# Reshaping a nanobody against a bacterial rhodanese-like protein

The target is a bacterial protein containing a rhodanese-like domain, and the binder is a nanobody of 125 residues.

Target sequence: MNFVKNLTLSQVNSMIETLIQEMNLDQVYQAFQTPPENTVFLDIRRPEEWAEGVIPGAETIRLNNLNQVLEKLDKSKTYIVICRSGFRSEIACQEMAEAGFKNLFNFADGMLAWYEKGYPTAQVNT

Starting nanobody: QVQLQESGGGLVQAGGSLRLSCAASGRTSGNFAIGWFRQAPGKEREFVAAITWSSGDTKYVDSVKGRFTISRDNSKNTVYLEMNSLKPEDTAVYYCGAEDSLTDISEKPERYDYWGQGTQVTVSS

Modelled complex:
Amino acid sequence: MNFVKNLTLSQVNSMIETLIQEMNLDQVYQAFQTPPENTVFLDIRRPEEWAEGVIPGAETIRLNNLNQVLEKLDKSKTYIVICRSGFRSEIACQEMAEAGFKNLFNFADGMLAWYEKGYPTAQVNT
Amino acid sequence: QVQLQESGGGLVQAGGSLRLSCAASGRTSGNFAIGWFRQAPGKEREFVAAITWSSGDTKYVDSVKGRFTISRDNSKNTVYLEMNSLKPEDTAVYYCGAEDSLTDISEKPERYDYWGQGTQVTVSS
């Protein structure tokens, strides 16, 4: 059975969009304080941006490398995807959804909001 | 997912005008800025002008203020650079790029993660 042959582009895009949810700053901070089981904070910014500080415990995989490592990631986990302002992380979520990831959250306010609020950060050895 | 396509370049005489277009494709939030940069032979890519998508804030390099106007058309997902009173020193390949932004605009090309292929602008004396 080949359902892909019978779907329009609009129907495929709608299915992908239902896999991706938005999280605001308060929601991401609550998840940071009390991490849900099986949840990964994934920072997809560039290494020079990680040097400015990441959410503690976040995995770091720059966006340009993400497609090359998707098969190594556990697709059953929940991912909170992070960039500077939510722009790149939304794109990363779309790529991950197309690759079969089911539990995706885009940090819509991004690290700009995290820094402005003065929330904790960690250094990454890049 | 995000693709940028420049158009509108060409050959023009000094004092003339051109309008460059940067068409963006892809469905994203408005948390980005589109910037125009230019690169003349033997020089580094330099900032020209940018506009934030949601807030409409603009920034220009001093050498183009009063001559260039950046704008966007939400219905067409397109950013325009209206270039008037063109000078031979404006000759360059013009690129549009996109960066994560809420209200700030970076003049550094390293902050822009997506780029078009460029369009040539040649201003004859």
């Amino acid at each position: 059975m080949n359902f892909v042959k019978n779907l329009t582009l609009s129907q495929v895009n709608s299915m992908i969009e239902t896999l991706i949810q938005e999280m605001n700053l308060d929601q991401v901070y609550q998840a940071f304080q009390t991490p849900p089981e099986n949840t990964v904070f994934l920072d997809i910014r560039r290494p020079e941006e990680w040097a400015e500080g990441v959410i503690p415990g976040a995995e770091t995989i720059r966006l340009n490398n993400l497609n090359q490592v998707l098969e190594k990631l556990d697709k059953s986990k929940t991912y909170i995807v992070i960039c500077r302002s939510g722009f790149r992380s939304e794109i990363a979520c779309q790529e991950m959804a197309e690759a079969g990831f089911k539990n995706l959250f885009n940090f819509a306010d991004g690290m700009l909001a995290w820094y402005e609020k003065g929330y904790p950060t960690a250094q990454v050895n890049t | 997912q995000v693709q940028l396509q420049e158009s509108g370049g060409g050959l023009v005489q000094a004092g003339g005008s051109l309008r460059l277009s940067c068409a963006a494709s892809g469905r994203t939030s408005g948390n980005f800025a589109i910037g125009w940069f230019r690169q003349a032979p033997g020089k580094e890519r330099e900032f020209v002008a940018a506009i934030t998508w949601s807030s409409g804030d603009t920034k220009y390099v001093d050498s183009v203020k009063g001559r260039f106007t950046i704008s966007r058309d939400n219905s067409k997902n397109t950013v325009y650079l209206e270039m008037n009173s063109l000078k031979p020193e404006d000759t360059a390949v013009y690129y549009c790029g996109a960066e994560d932004s809420l209200t700030d605009i970076s003049e550094k090309p390293e902050r822009y993660d997506y780029w078009g292929q460029g369009t040539q602008v040649t201003v004859s004396s």

The site centers on a loop, C83 to G86, and the helix after it, which presents hydrophobic F87 and I91 alongside charged R88 and E90. The target's R46 and R84 add positive charge. The nanobody approached mainly through its CDR1 and CDR3 loops, numbered here sequentially rather than by an antibody scheme.

All structures and binding outcomes below were computed, and none was measured. Each trial was compared with the parent, the best design up to that point.

## Trial 1: N31S/D113W

N31S/D113W was expected to be a weaker binder than the starting design. In the parent, N31 of CDR1 hydrogen-bonded to the backbone of the target's S85 and A108, while D113 of CDR3 formed salt bridges with the target's R46 and R88. Serine has less reach and tryptophan has no charge, so either change could have been responsible. The variant could not be placed reliably, leaving its new contacts unknown.

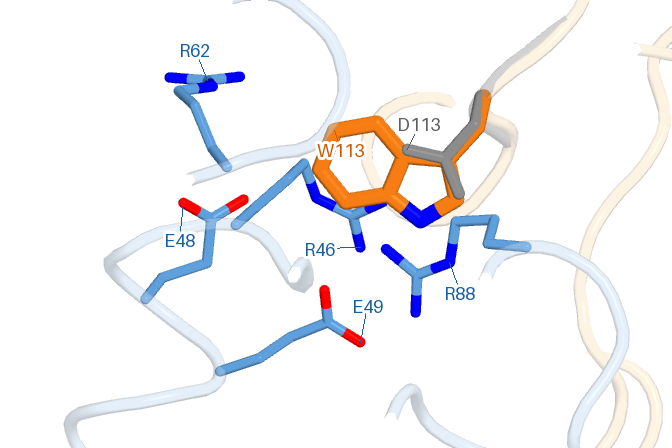
D113W laid onto the parent's pose near target R46 and R88, with the old side chain in gray, the new one in orange and target residues in blue. The close-ups each come from a single predicted structure, whose polar contacts are dashed; the text goes by what most predictions agree on, which may be fewer bonds.

## Trial 2: F32V

With F32V, the nanobody was expected to bind more weakly. F32 in CDR1 had rested against the target's F87. No dependable pose emerged, but a short, branched valine may simply have fallen short of that ring.

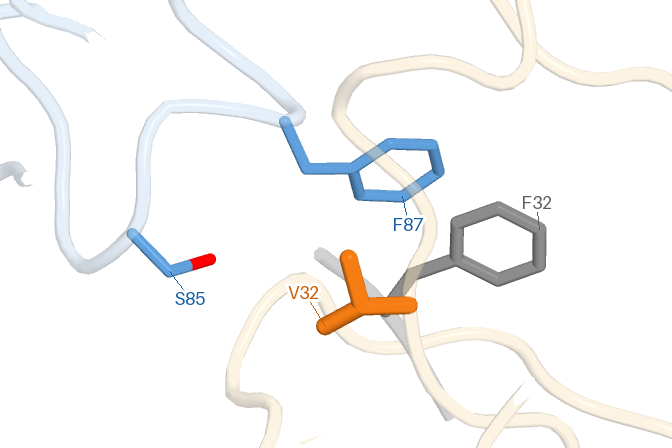
F32V on the parent's pose, beside target S85 and F87.

## Trial 3: S29R/D104R

The prediction for S29R/D104R was a weaker binder, with an uncertain pose. S29 in CDR1 had hydrogen-bonded through its backbone to the target's E90, a bond that arginine could in principle keep. D104 in CDR3 had formed a salt bridge with the target's R84, so reversing its charge was the more obvious suspect.

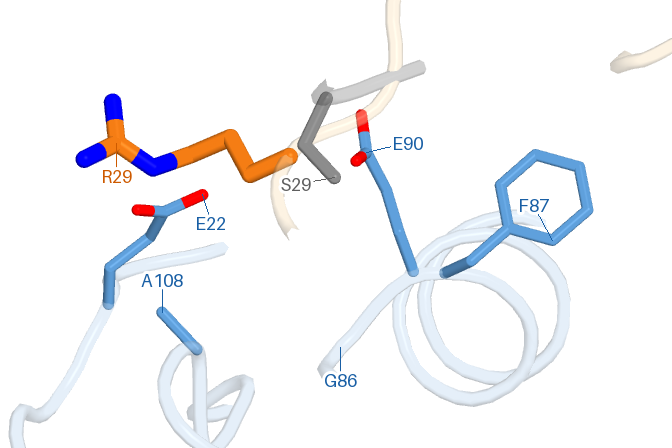
S29R near target F87 and E90.

## Trial 4: S101P/D113Y

S101P/D113Y was also expected to be a weaker binder. The backbone of S101 in CDR3 had hydrogen-bonded to the target's S85. Proline lacks a backbone NH and restricts a loop's shape, while tyrosine cannot replace the salt bridges of D113. Both were plausible costs, though the modelled complex was too uncertain to show either.

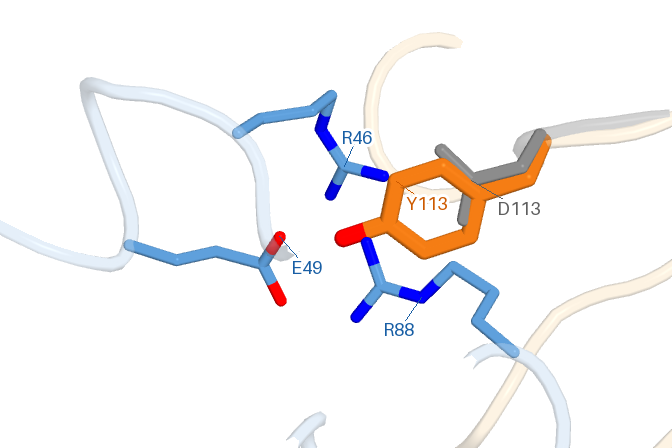
D113Y on the parent's pose, near target R46 and R88.

## Trial 5: T28V/D113A

Weaker binding was predicted for T28V/D113A, again without a trustworthy pose. T28 in CDR1 had lain against the target's F87, and valine is similar in shape. Alanine at 113 removed the charge facing the target's R46 and R88, which seems the likelier cause, although the pair could not be separated.

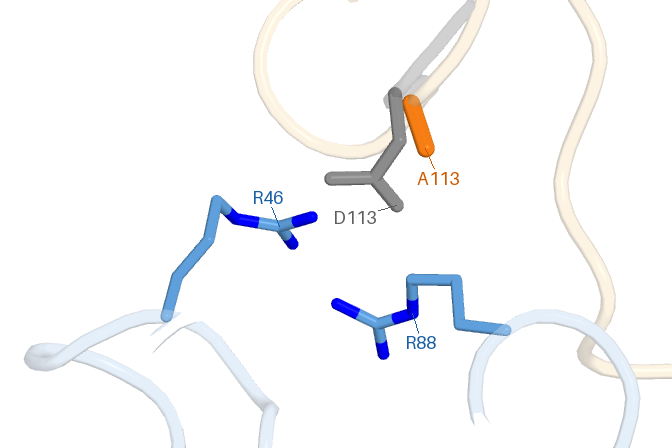
D113A on the parent's pose, with target R46 and R88.

## Trial 6: D104R

On its own, D104R was expected to make a weaker binder. This half of trial 3 was therefore harmful without S29R. The pose was unresolved, but a positive side chain in place of the acidic partner of the target's R84 probably turned attraction into repulsion.

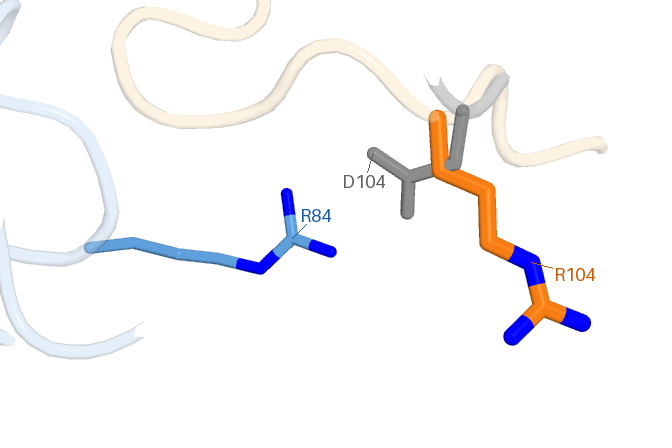
D104R on the parent's pose, beside target R84.

## Trial 7: F32G

F32G lowered the predicted binding strength and left no reliable pose. Glycine removed the side chain that had met the target's F87 and may also have loosened CDR1. Together with F32V, this suggested that position 32 needed some hydrophobic reach.

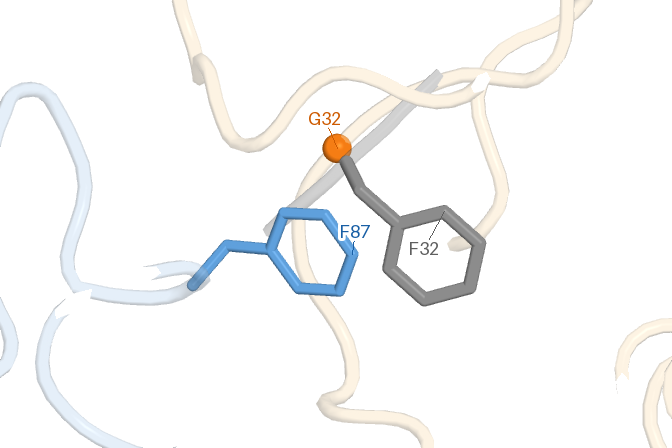
F32G on the parent's pose, next to target F87.

## Trial 8: D100W/D113N

The D100W/D113N variant was expected to be a weaker binder. D100 in CDR3 had nestled against the target's loop and helix, hydrogen-bonding to R84 and S85 and forming a salt bridge with R88. Tryptophan is probably too bulky for that polar niche, and asparagine keeps the shape of D113 without its charge. Both acidic partners of R88 were gone, and the binder's position became uncertain.

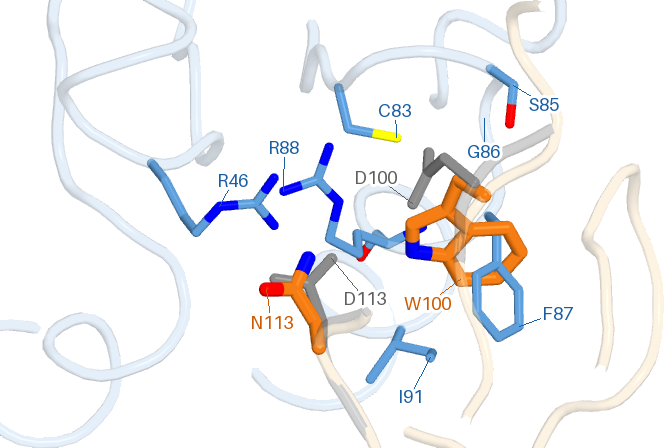
D100W/D113N on the parent's pose, around target R46, S85, F87 and R88.

## Trial 9: D113E

D113E was expected to weaken binding. Glutamate kept the negative charge but added a carbon to the side chain. With no reliable pose, the reason remains an inference: the salt bridges to the target's R46 and R88 may depend on the shorter reach of aspartate.

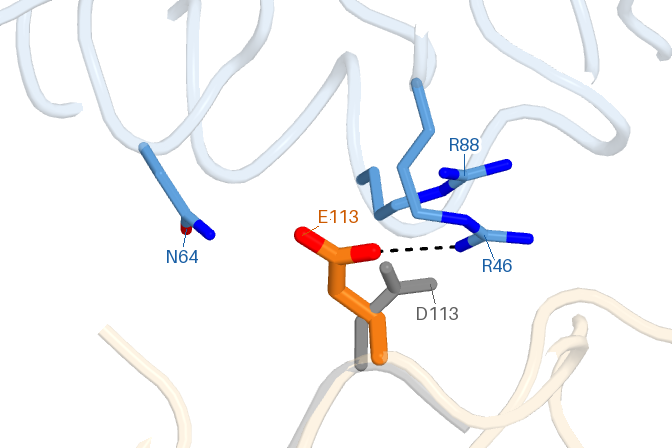
D113E near target R46 and R88.

## Trial 10: N31S/E110K

For N31S/E110K, the expectation was a weaker binder, and its placement was doubtful. Serine may have lost the hydrogen bonds from N31 to the target's S85 and A108. E110 in CDR3 had only grazed the target's R46, but lysine would bring positive charge toward an already positive patch. Neither change could be singled out.

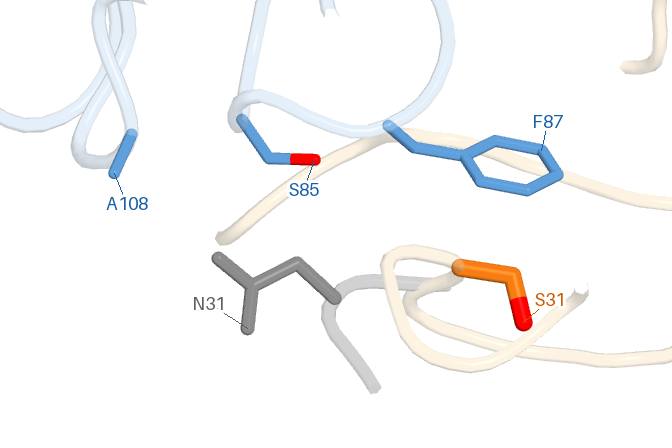
N31S on the parent's pose, near target S85 and A108.

## Trial 11: R27H/T28R

R27H/T28R was expected to be a much stronger binder, and it became the parent. These CDR1 neighbors effectively traded roles. Before, R27 had formed a salt bridge with the target's E17 and T28 had touched F87. Now H27 lay against F87, while R28 took over the E17 salt bridge, contacted E90 and hydrogen-bonded to it through its backbone.

The binder's S29 also shifted, giving up its bond to E90 and settling against F87. Putting a ring by the target's ring and arginine by its acids probably suited the surface better, but the credit belongs to the pair.

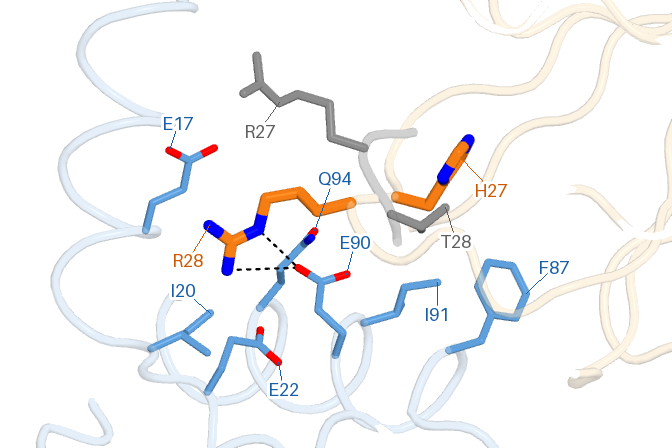
R27H/T28R with target E17, F87 and E90.

## Trial 12: D100G/R111L

D100G/R111L was expected to be a far weaker binder than the new parent. R111 in CDR3 had sat near the target's R46 and R84, so leucine might have relieved some repulsion. Glycine, however, removed the carboxylate through which D100 engaged the target's S85 and R88. That loss probably outweighed any relief, although no clear pose was available to check.

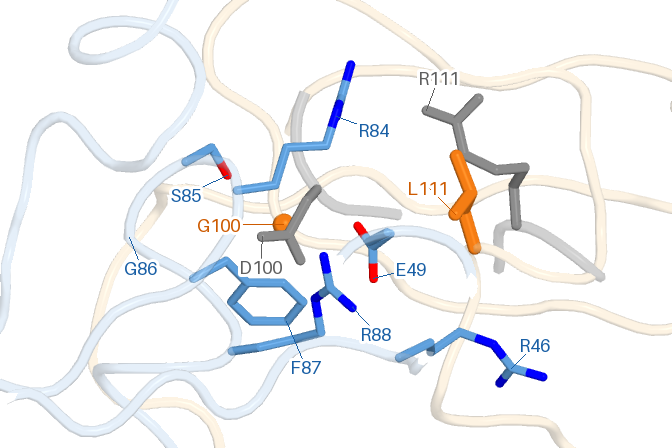
D100G/R111L near target R46, R84, S85 and R88.

## Trial 13: F32L/L102V

With F32L/L102V, a stronger binder was expected, and both changes were carried forward. L32 kept the contact with the target's F87. Leucine reaches farther than valine or glycine, so length may have mattered more here than an aromatic ring, though those earlier trials had a different parent. In CDR3, V102 only brushed the target's S85 and L112, where L102 had fitted closely.

Elsewhere, the backbones of the binder's Q1 and G26 gained hydrogen bonds to the target's Q94, and S29 regained its bond to E90. R28 lost its salt bridge to E17, N31 lost a bond to the target's D109, and D100 lost one to the backbone of R84. These mixed shifts did not clearly explain the gain or assign it to either change.

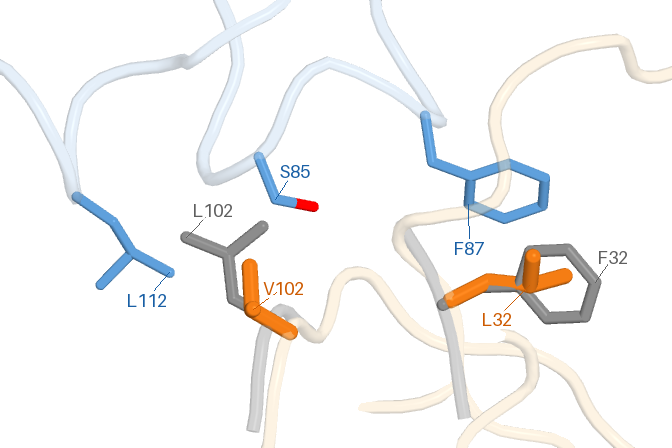
F32L/L102V beside target S85, F87 and L112.

## Trial 14: D113P/Y114H

Predicted binding fell sharply with D113P/Y114H, and the pose became unreliable. Proline removed the charge facing the target's R46 and R88 and may have distorted the end of CDR3. Y114 had covered the target's F87 and I91, a greasy surface that the smaller, more polar histidine probably suited less well.

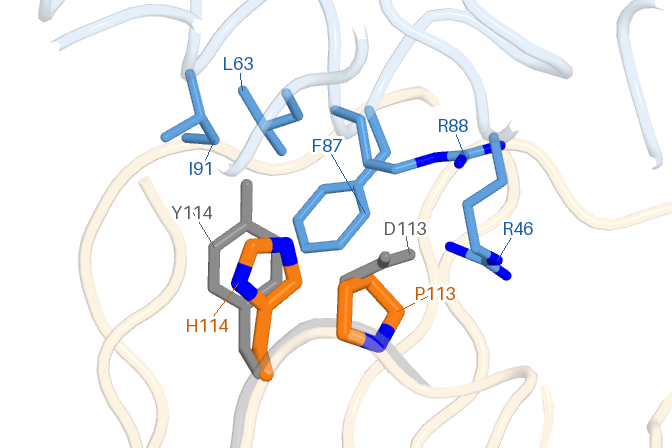
D113P/Y114H on the parent's pose, with target R46, F87, R88 and I91.

## Trial 15: D100E

The single change D100E was expected to give a much weaker binder. In this parent, D100 hydrogen-bonded to the backbone of the target's S85, F87 and R88 and formed a salt bridge with R88. Backbone groups have little freedom to accommodate a longer side chain, so glutamate probably overshot the niche despite keeping the charge. Its own contacts could not be established.

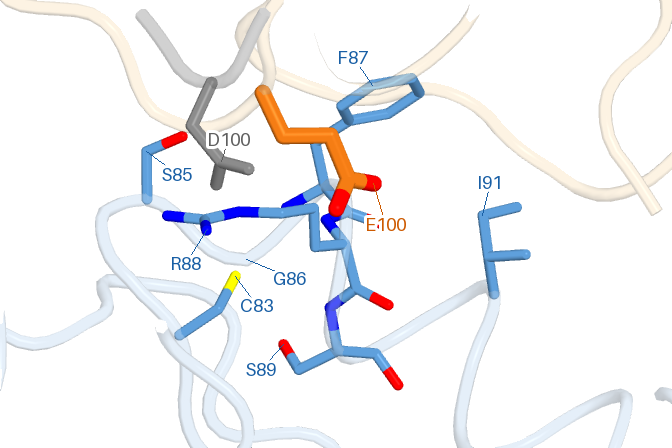
D100E on the parent's pose, near target S85, G86, F87 and R88.

## Trial 16: H27W

H27W was expected to be a stronger binder and was kept. Like histidine, tryptophan lay against the target's F87, and its larger, more hydrophobic ring probably covered that residue better. The binder's D100 regained a hydrogen bond to the backbone of R84 and lost one to that of F87. R28 lost its close fit against E90 but retained its backbone bond.

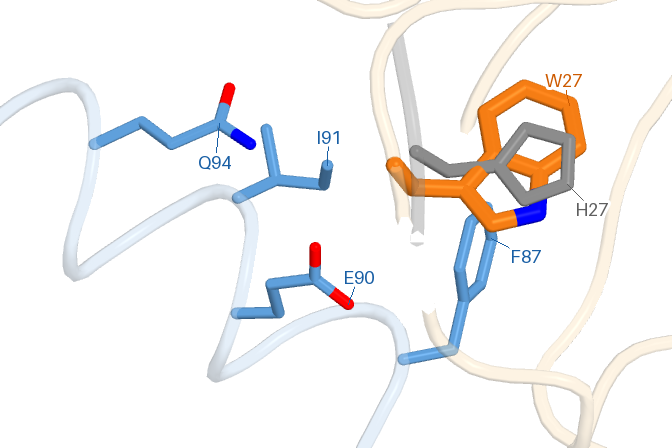
H27W near target F87, E90, I91 and Q94.

## The resulting design

The best design came from trial 16 and differed from the start by R27W/T28R/F32L/L102V. It was expected to be a much stronger binder than the starting nanobody, and its interface was modelled with confidence.

Final nanobody: QVQLQESGGGLVQAGGSLRLSCAASGWRSGNLAIGWFRQAPGKEREFVAAITWSSGDTKYVDSVKGRFTISRDNSKNTVYLEMNSLKPEDTAVYYCGAEDSVTDISEKPERYDYWGQGTQVTVSS

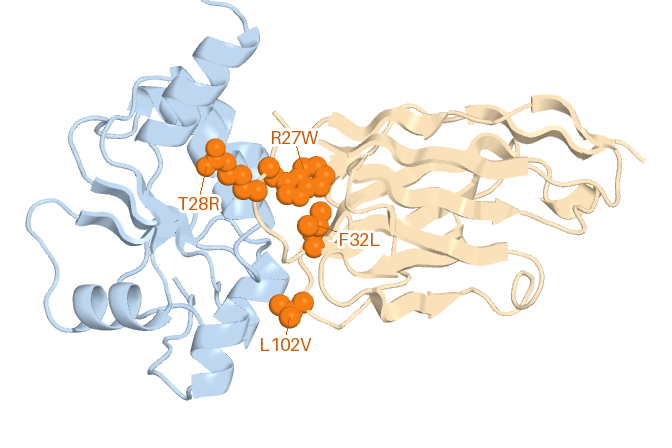
The whole final complex, with the target in pale blue, the binder in pale orange and the side chains that differ from the start as orange spheres.

## What this target wants from a binder

The predictions favor hydrophobic cover for the target's F87 and I91. On the binder, that meant a large aromatic ring at 27, leucine at 32 and the retained Y114, supported by V2 and A98. Valine and glycine at 32 were disfavored. Arginine at 28 and valine at 102 arrived in successful pairs, but their individual value is unknown, and the salt bridge to the target's E17 did not persist.

They also favor acidic side chains facing the target's arginines: D100 at R88 and the adjoining backbone, D104 at R84, and D113 at R46 and R88. N31 and S101 supplied hydrogen bonds around the target's S85 and seem worth keeping, though neither was changed alone.

The changes to avoid, by these predictions, are positive charge at 104 and replacement of the aspartates at 100 and 113, where even glutamate was expected to weaken binding.